# A nanobody against a Microcystis DUF1830 protein

The starting nanobody sat across the strands and C-terminal end of its target, a DUF1830 domain-containing protein from Microcystis.

Target: MSNATVNQAIINCVYVNSTEKTAILKNNFDLIGQRRERVVEVGEKIFFKAPEWGHLEIFTYEMATMILEDRIPCRELAI

Starting nanobody: QVQLVESGGGLVQPGGSLRLSCAASGISNDKYAVGWYRQAPGKQRELVARSFTRGYKYYADSVKGRFTISRDNDKSTVYLQMNSLKPEDTAVYYCNIDVVSDDEDTIEDSWGQGTQVTVSS

Modelled complex:
Amino acid sequence: MSNATVNQAIINCVYVNSTEKTAILKNNFDLIGQRRERVVEVGEKIFFKAPEWGHLEIFTYEMATMILEDRIPCRELAI
Amino acid sequence: QVQLVESGGGLVQPGGSLRLSCAASGISNDKYAVGWYRQAPGKQRELVARSFTRGYKYYADSVKGRFTISRDNDKSTVYLQMNSLKPEDTAVYYCNIDVVSDDEDTIEDSWGQGTQVTVSS
């Protein structure tokens, strides 16, 4: 289900973990049937759906500390 | 069925240039993301460059400033321009295309068979 605002298009996105570490992806949006958080191993490619206004936050761990590596507008990952 | 045919690989001296092409057939819309990967002997396949429909492009650090990904939608063809080639660029290069189905429910993840690039004096 899209956000309660104006009928927003849902886009298909792809993310490839090109870091050297396991990545934790966190969405700033909620979609039925899709988790808000995902773990993506090094080199793994995943597909996900997002509203055009969505953002994807990429986290990794350094020692025991979670570090925000990037915040990407989902429209930049649209297929 | 999406089918991909790579070409343009070959043997080149260090400092030289090559342009790889990936001709795609069986694509029914323009909703596709494109990528180039490479695999050197004894190593894992790695992402080299990726181009998304909205214009965002990714390059591996080892190739930034030397490689340029581009696409010609009229020909359904993807290119990788490789300049200032180094011996460590030697690998089989693979084209990858992810195509969204017309109903937008599924994604077809397609790969070419690869083209060899060898950089040696």
């Amino acid at each position: 289900m899209s956000n309660a605002t104006v009928n927003q298009a849902i886009i298909n996105c792809v993310y490839v973990n090109s870091t050297e570490k396991t990545a934790i992806l966190k969405n700033n949006f909620d979609l039925i049937g899709q988790r808000r958080e995902r773990v993506v191993e090094v080199g793994e490619k995943i597909f996900f759906k997002a509203p055009e206004w969505g953002h994807l936050e990429i986290f990794t761990y350094e020692m025991a500390t979670m570090i925000l590596e990037d915040r990407i507008p989902c429209r930049e990952l649209a297929i | 069925q999406v089918q991909l045919v790579e070409s343009g690989g070959g043997l080149v001296q260090p400092g030289g240039s090559l342009r790889l092409s990936c001709a795609a057939s069986g694509i029914s819309n323009d909703k596709y993301a494109v990528g180039w990967y490479r695999q050197a002997p004894g190593k894992q396949r790695e992402l080299v460059a990726r181009s998304f429909t909205r214009g965002y492009k990714y390059y591996a650090d080892s190739v930034k400033g030397r490689f340029t990904i581009s696409r010609d939608n009229d020909k359904s063809t993807v290119y990788l321009q490789m300049n200032s080639l180094k011996p460590e660029d030697t690998a089989v290069y693979y084209c990858n295309i992810d195509v969204v189905s017309d109903d937008e429910d599924t994604i077809e993840d397609s790969w070419g068979q690869g083209t060899q690039v060898t950089v040696s004096s």

Residues are numbered sequentially along each chain, without antibody-specific numbering. The binder's CDR2 lay along target residues Arg75 to Ile79 and reached Glu52, while its CDR3 covered target Lys45 and Phe47. Each candidate was built on the parent, the best design up to that point. All structures, gains, losses and ties described here were computed rather than measured.

## CDR2 and the Lys45 patch

The first candidate had methionine in place of CDR3's Asp98, which formed a salt bridge with target Lys45 and packed against Phe47. The edit likely left complex formation unaffected. Methionine packed against target Val14 and Lys45, and neighbouring binder residues gained hydrophobic contacts, perhaps offsetting the loss of the salt bridge and nearby hydrogen bonds.

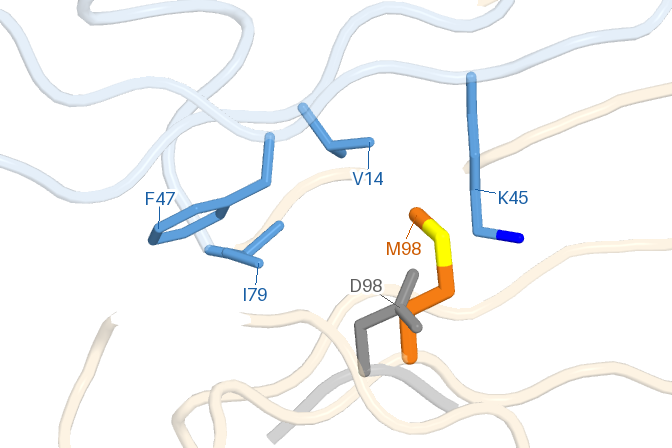
Methionine (orange) in place of Asp98 (gray), with target Val14, Lys45, Phe47 and Ile79 (blue). Each close-up shows one of several predicted models, with close polar atoms joined by dashes; the text goes by what most predictions agree on, which may be fewer bonds.

Next came glycine in place of Tyr56, a CDR2 residue resting on target Glu76. With this edit, predicted affinity held. Glycine hardly reached Glu76, suggesting that the ring's contact contributed little.

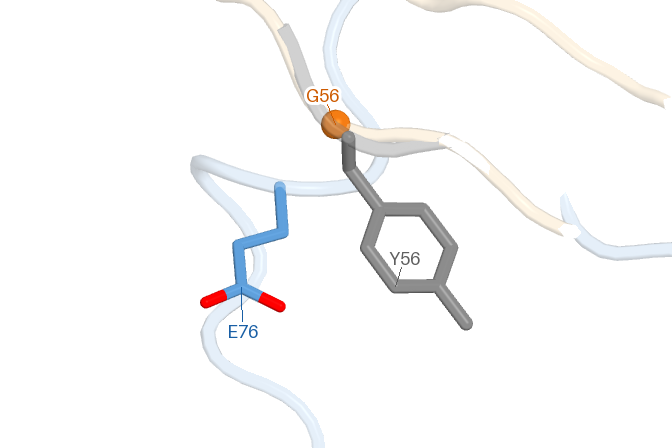
Glycine in place of Tyr56, with target Glu76.

Another candidate put asparagine in place of Arg54, which paired with target Glu52 and lay against Arg75 and Ala78. Its predicted affinity sank far below the parent's. No reliable binding arrangement emerged; asparagine, short and neutral, presumably could not replace the salt bridge.

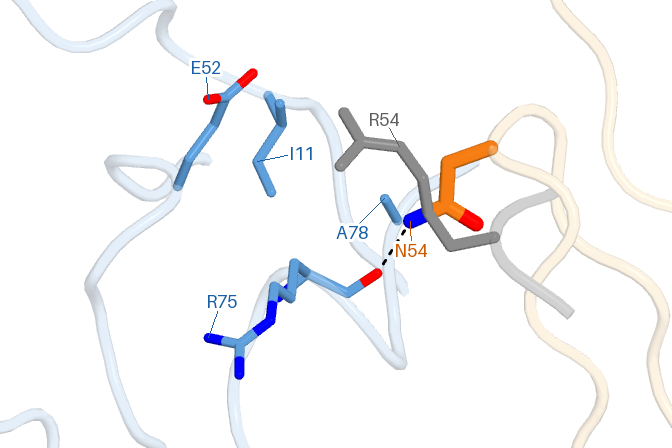
Asparagine in place of Arg54, with target Ile11, Glu52, Arg75 and Ala78.

Tryptophan in place of Arg54 exchanged the same salt-bridging residue for a large ring. Modelled binding was severely impaired. The complex was again poorly defined, so bulk apparently could not substitute for arginine's charge and reach.

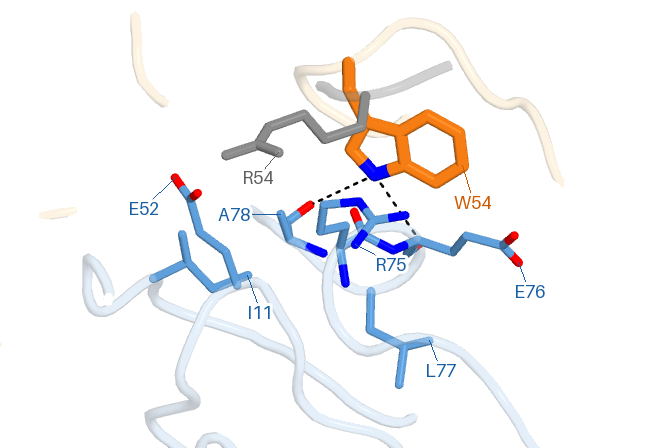
Tryptophan in place of Arg54, with target Ile11, Glu52 and Arg75 to Ala78.

Glutamate in place of Asp98 lengthened the acid facing target Lys45 and Phe47 by one carbon. This likely disfavored complex formation strongly, and left the nanobody without a convincing placement. Since methionine was tolerated, length alone cannot explain it. Perhaps a displaced charge suited this partly hydrophobic patch worse than no charge.

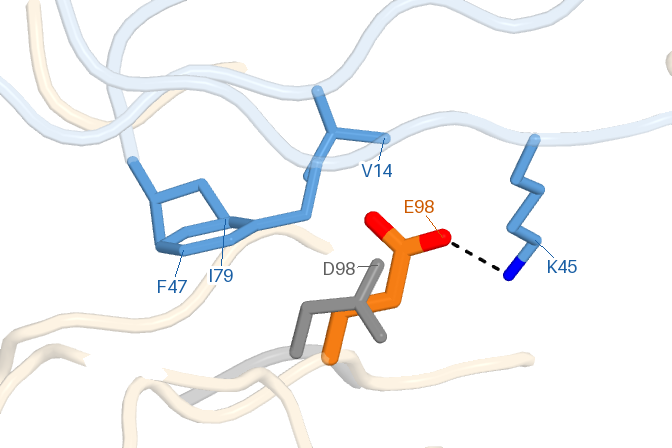
Glutamate in place of Asp98, with target Val14, Lys45, Phe47 and Ile79.

## CDR3 and CDR1

One candidate combined tryptophan in place of Asn96, which hydrogen-bonded to target Lys45, with leucine in place of Glu104, which made backbone hydrogen bonds with target Asn12 and Lys49. Predicted affinity fell steeply. No trustworthy complex remained to inspect; tryptophan may have crowded Lys45, but neither edit was tried alone.

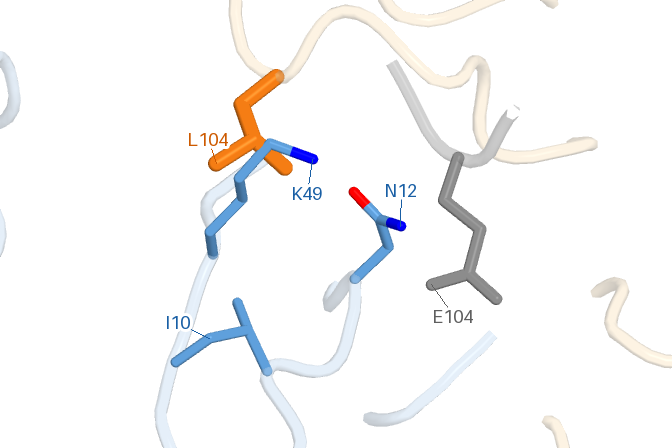
Leucine in place of Glu104, laid onto the parent's pose, with target Ile10, Asn12 and Lys49.

Arginine in place of Tyr32, a CDR1 residue that grazed target Ile79, was paired with glutamate in place of Asp98, the partner of target Lys45. Affinity probably dropped far below the parent's. The binding mode was uncertain, and because glutamate alone had done as much, arginine's effect could not be read.

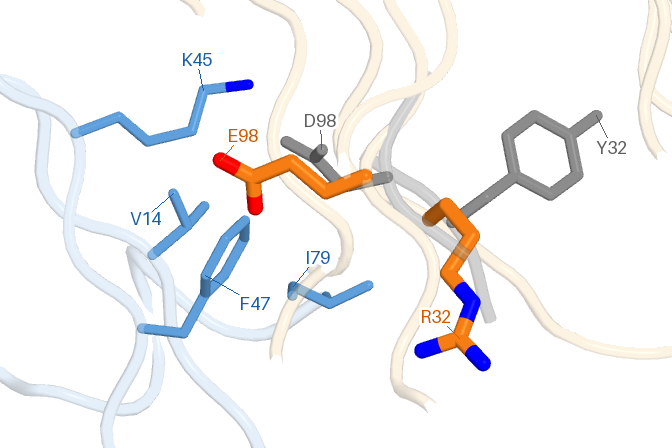
Arginine in place of Tyr32 and glutamate in place of Asp98, laid onto the parent's pose, with target Val14, Lys45, Phe47 and Ile79.

Glutamate in place of Asp98 was also combined with isoleucine in place of Asp105, which only brushed target Lys49. Computed binding was badly impaired. Again no dependable complex formed, and the glutamate was probably explanation enough.

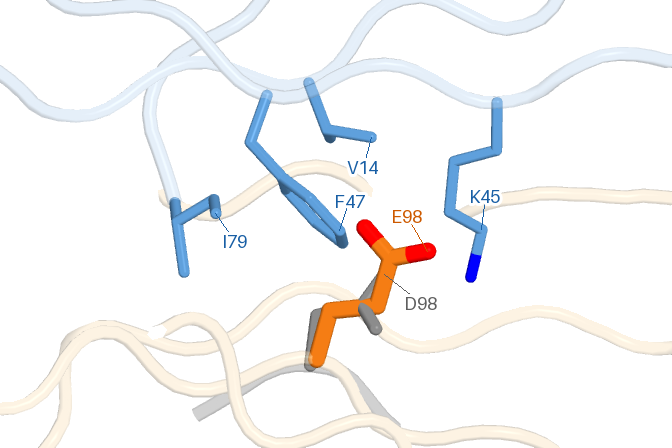
Glutamate in place of Asp98, laid onto the parent's pose, with target Val14, Lys45, Phe47 and Ile79.

In CDR1, serine went in place of Lys31, which scarcely touched target Ile79. The edit likely favored complex formation, and this candidate became the parent. Serine's contact was just as faint, so the contacts did not explain the gain.

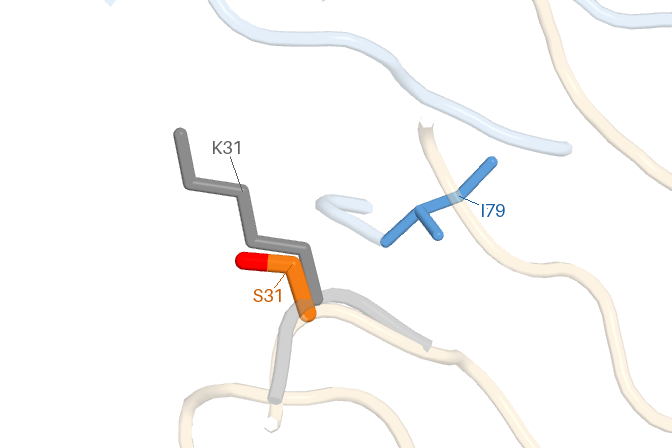
Serine in place of Lys31, with target Ile79.

## CDR2 along Val14 and the C-terminal residues

Phenylalanine in place of Tyr56 removed the hydroxyl from a ring that, in this parent, touched target Arg75 and Glu76. Expected affinity held steady. Phenylalanine kept only the Glu76 contact, and the hydroxyl seemed dispensable.

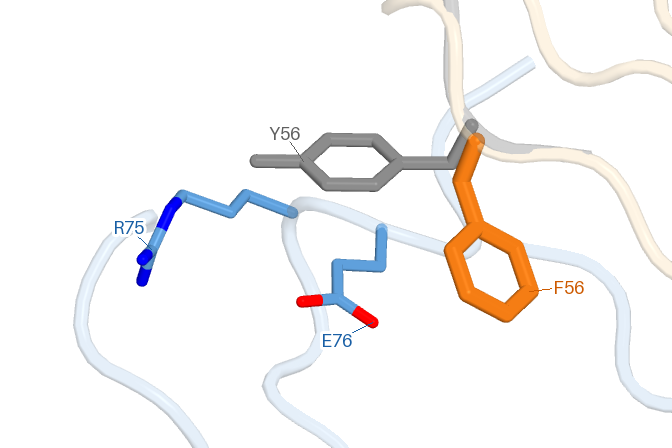
Phenylalanine in place of Tyr56, with target Arg75 and Glu76.

Then came asparagine in place of Arg50, which packed against target Val14 with its positive charge close to Lys45. Predicted affinity rose far above the parent's, and the edit was carried forward. Asparagine made no persistent target contact, while binder Thr53 gained packing on target Ala78 and lost a hydrogen bond to Ile79. Relief of repulsion with Lys45 was the likeliest cause, apparently outweighing the lost Val14 contact.

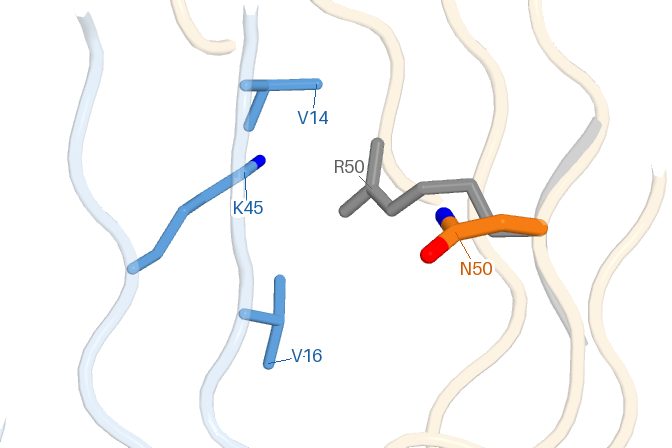
Asparagine in place of Arg50, with target Val14, Val16 and Lys45.

Leucine in place of Tyr56 put a branched side chain where the ring met target Glu76. Modelled binding was impaired. Leucine still touched Glu76, but binder Thr53 lost its main-chain hydrogen bond with target Ala78. As glycine had been tolerated in an earlier parent, leucine more likely disturbed the loop than left a gap.

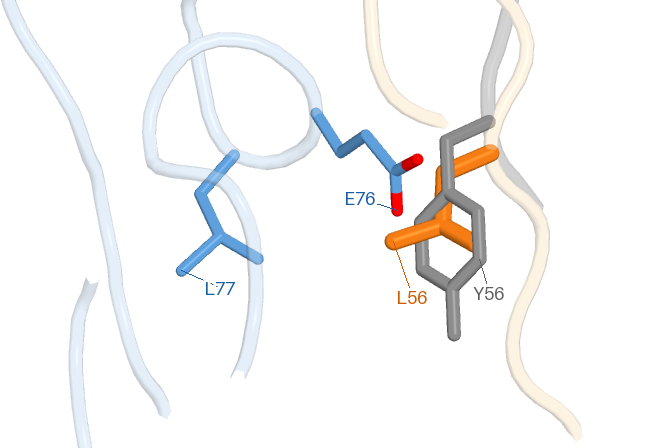
Leucine in place of Tyr56, with target Glu76 and Leu77.

The next candidate had serine in place of Thr53, which packed on target Ala78 and Ile79 and shared a main-chain hydrogen bond with Ala78. It also had tyrosine in place of Glu104, then making a backbone hydrogen bond with target Lys49. Together they likely favored complex formation, and both passed into the new parent. Serine kept the main-chain bond and added hydrogen bonds to the backbone of Ala78 and Ile79, whereas tyrosine merely skimmed target Asn12 and Lys49. A smaller hydroxyl-bearing residue may have fitted the chain end better, although neither edit was isolated.

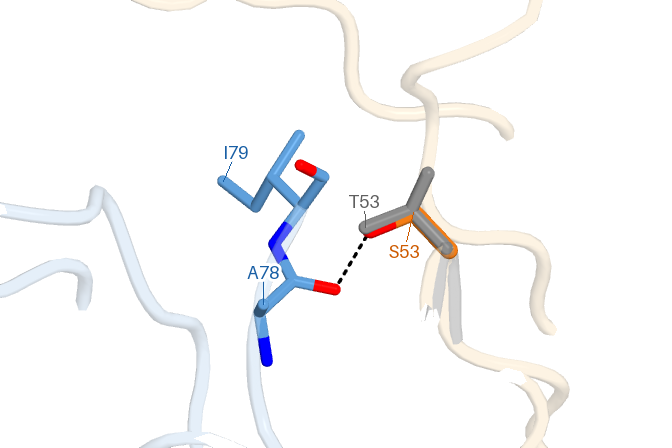
Serine in place of Thr53, with target Ala78 and Ile79.

## Around Phe47, Ile79 and Glu52

Isoleucine in place of that hydrogen-bonding Ser53 came with phenylalanine in place of Asp98, which paired with target Lys45 and touched Phe47 and Ile79. Predicted affinity decreased sharply. No credible binding arrangement was found. Two small polar residues had become bulky and hydrophobic, and either could have been responsible.

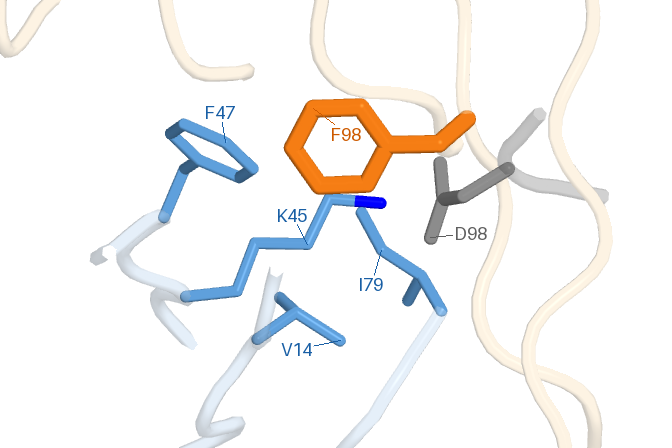
Phenylalanine in place of Asp98, with target Val14, Lys45, Phe47 and Ile79.

Leucine in place of Asp109 removed CDR3's other salt bridge to target Lys45, from a residue that also touched Phe47. Affinity probably stayed level with the parent's, and the edit was not kept. Leucine had no lasting target contact, and binder Ile107 left target Phe47 and Ile79. Binder Tyr104 and Thr106 gained hydrogen bonds to target Asn12, and Thr106 packed on Phe47, so the loop seemed to compensate by rearranging.

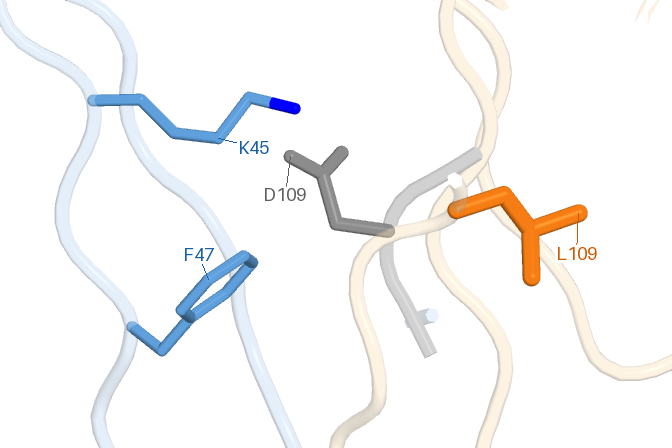
Leucine in place of Asp109, with target Lys45 and Phe47.

Arginine in place of Tyr56, beside target Glu76, was joined by histidine in place of Ile107, which packed on target Phe47 and Ile79. Computed binding was weakened. Arginine formed a salt bridge with Glu76 and reached target Ile72, but histidine kept only Phe47. Binder Ser53 also lost its packing on Ile79, and Asp109 on Phe47. Lost hydrophobic packing may have outweighed the new salt bridge, though the two edits could not be separated.

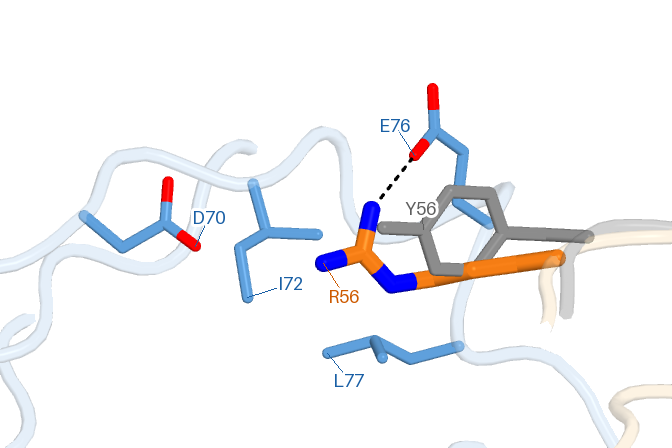
Arginine in place of Tyr56, with target Asp70, Ile72, Glu76 and Leu77.

Histidine in place of Arg54 put a shorter, largely neutral ring where the salt bridge to target Glu52 had been. This likely disfavored complex formation strongly. Histidine only grazed target Arg75 and Ala78, and binder Ser53 lost its main-chain bond with Ala78 and its packing on Ile79. The salt bridge thus appeared to hold the neighbouring part of CDR2 in position.

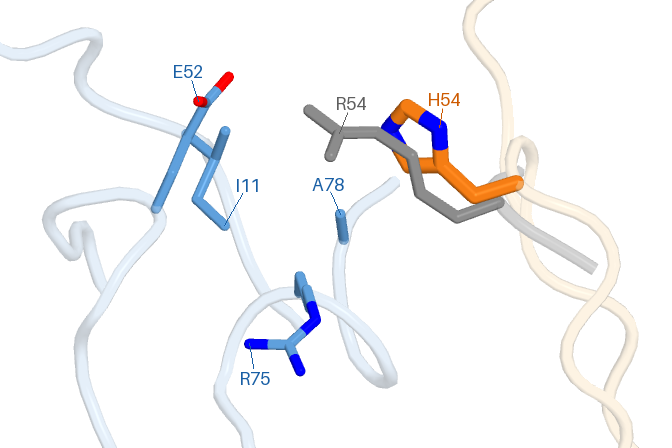
Histidine in place of Arg54, with target Ile11, Glu52, Arg75 and Ala78.

## The interface as a whole

The best design carried Ser31, Asn50, Ser53 and Tyr104, and was predicted to bind far better than the starting nanobody. In its confidently modelled interface, Ser31 also hydrogen-bonded to the backbone of target Ile79.

Final nanobody: QVQLVESGGGLVQPGGSLRLSCAASGISNDSYAVGWYRQAPGKQRELVANSFSRGYKYYADSVKGRFTISRDNDKSTVYLQMNSLKPEDTAVYYCNIDVVSDDYDTIEDSWGQGTQVTVSS

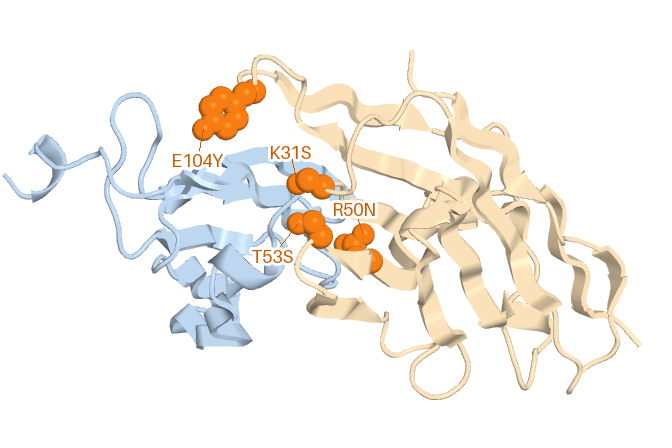
The final complex, with the target pale blue, the binder pale orange and side chains that differ from the start as orange spheres.

The predictions favored arginine at binder position 54, paired with target Glu52; all three replacements fared far worse. Near target Lys45 they favored a neutral residue at 50 over a positive one, with Asn96, Asp98 and Asp109 as the lysine's partners. Either aspartate could give way to a suitable hydrophobic residue, but glutamate at 98 was one to avoid, and bulky rings at 96 or 98 were suspect.

At the target's C-terminal end, the favored design used small hydroxyl-bearing residues at binder positions 31 and 53 to meet the backbone. It kept hydrophobic cover from Phe52 over target Val14 and Leu77 and from Ile107 over target Phe47 and Ile79, though neither was tested alone. Binder position 56 tolerated glycine or phenylalanine, but leucine was disfavored, and a new salt bridge there did not guarantee stronger predicted binding.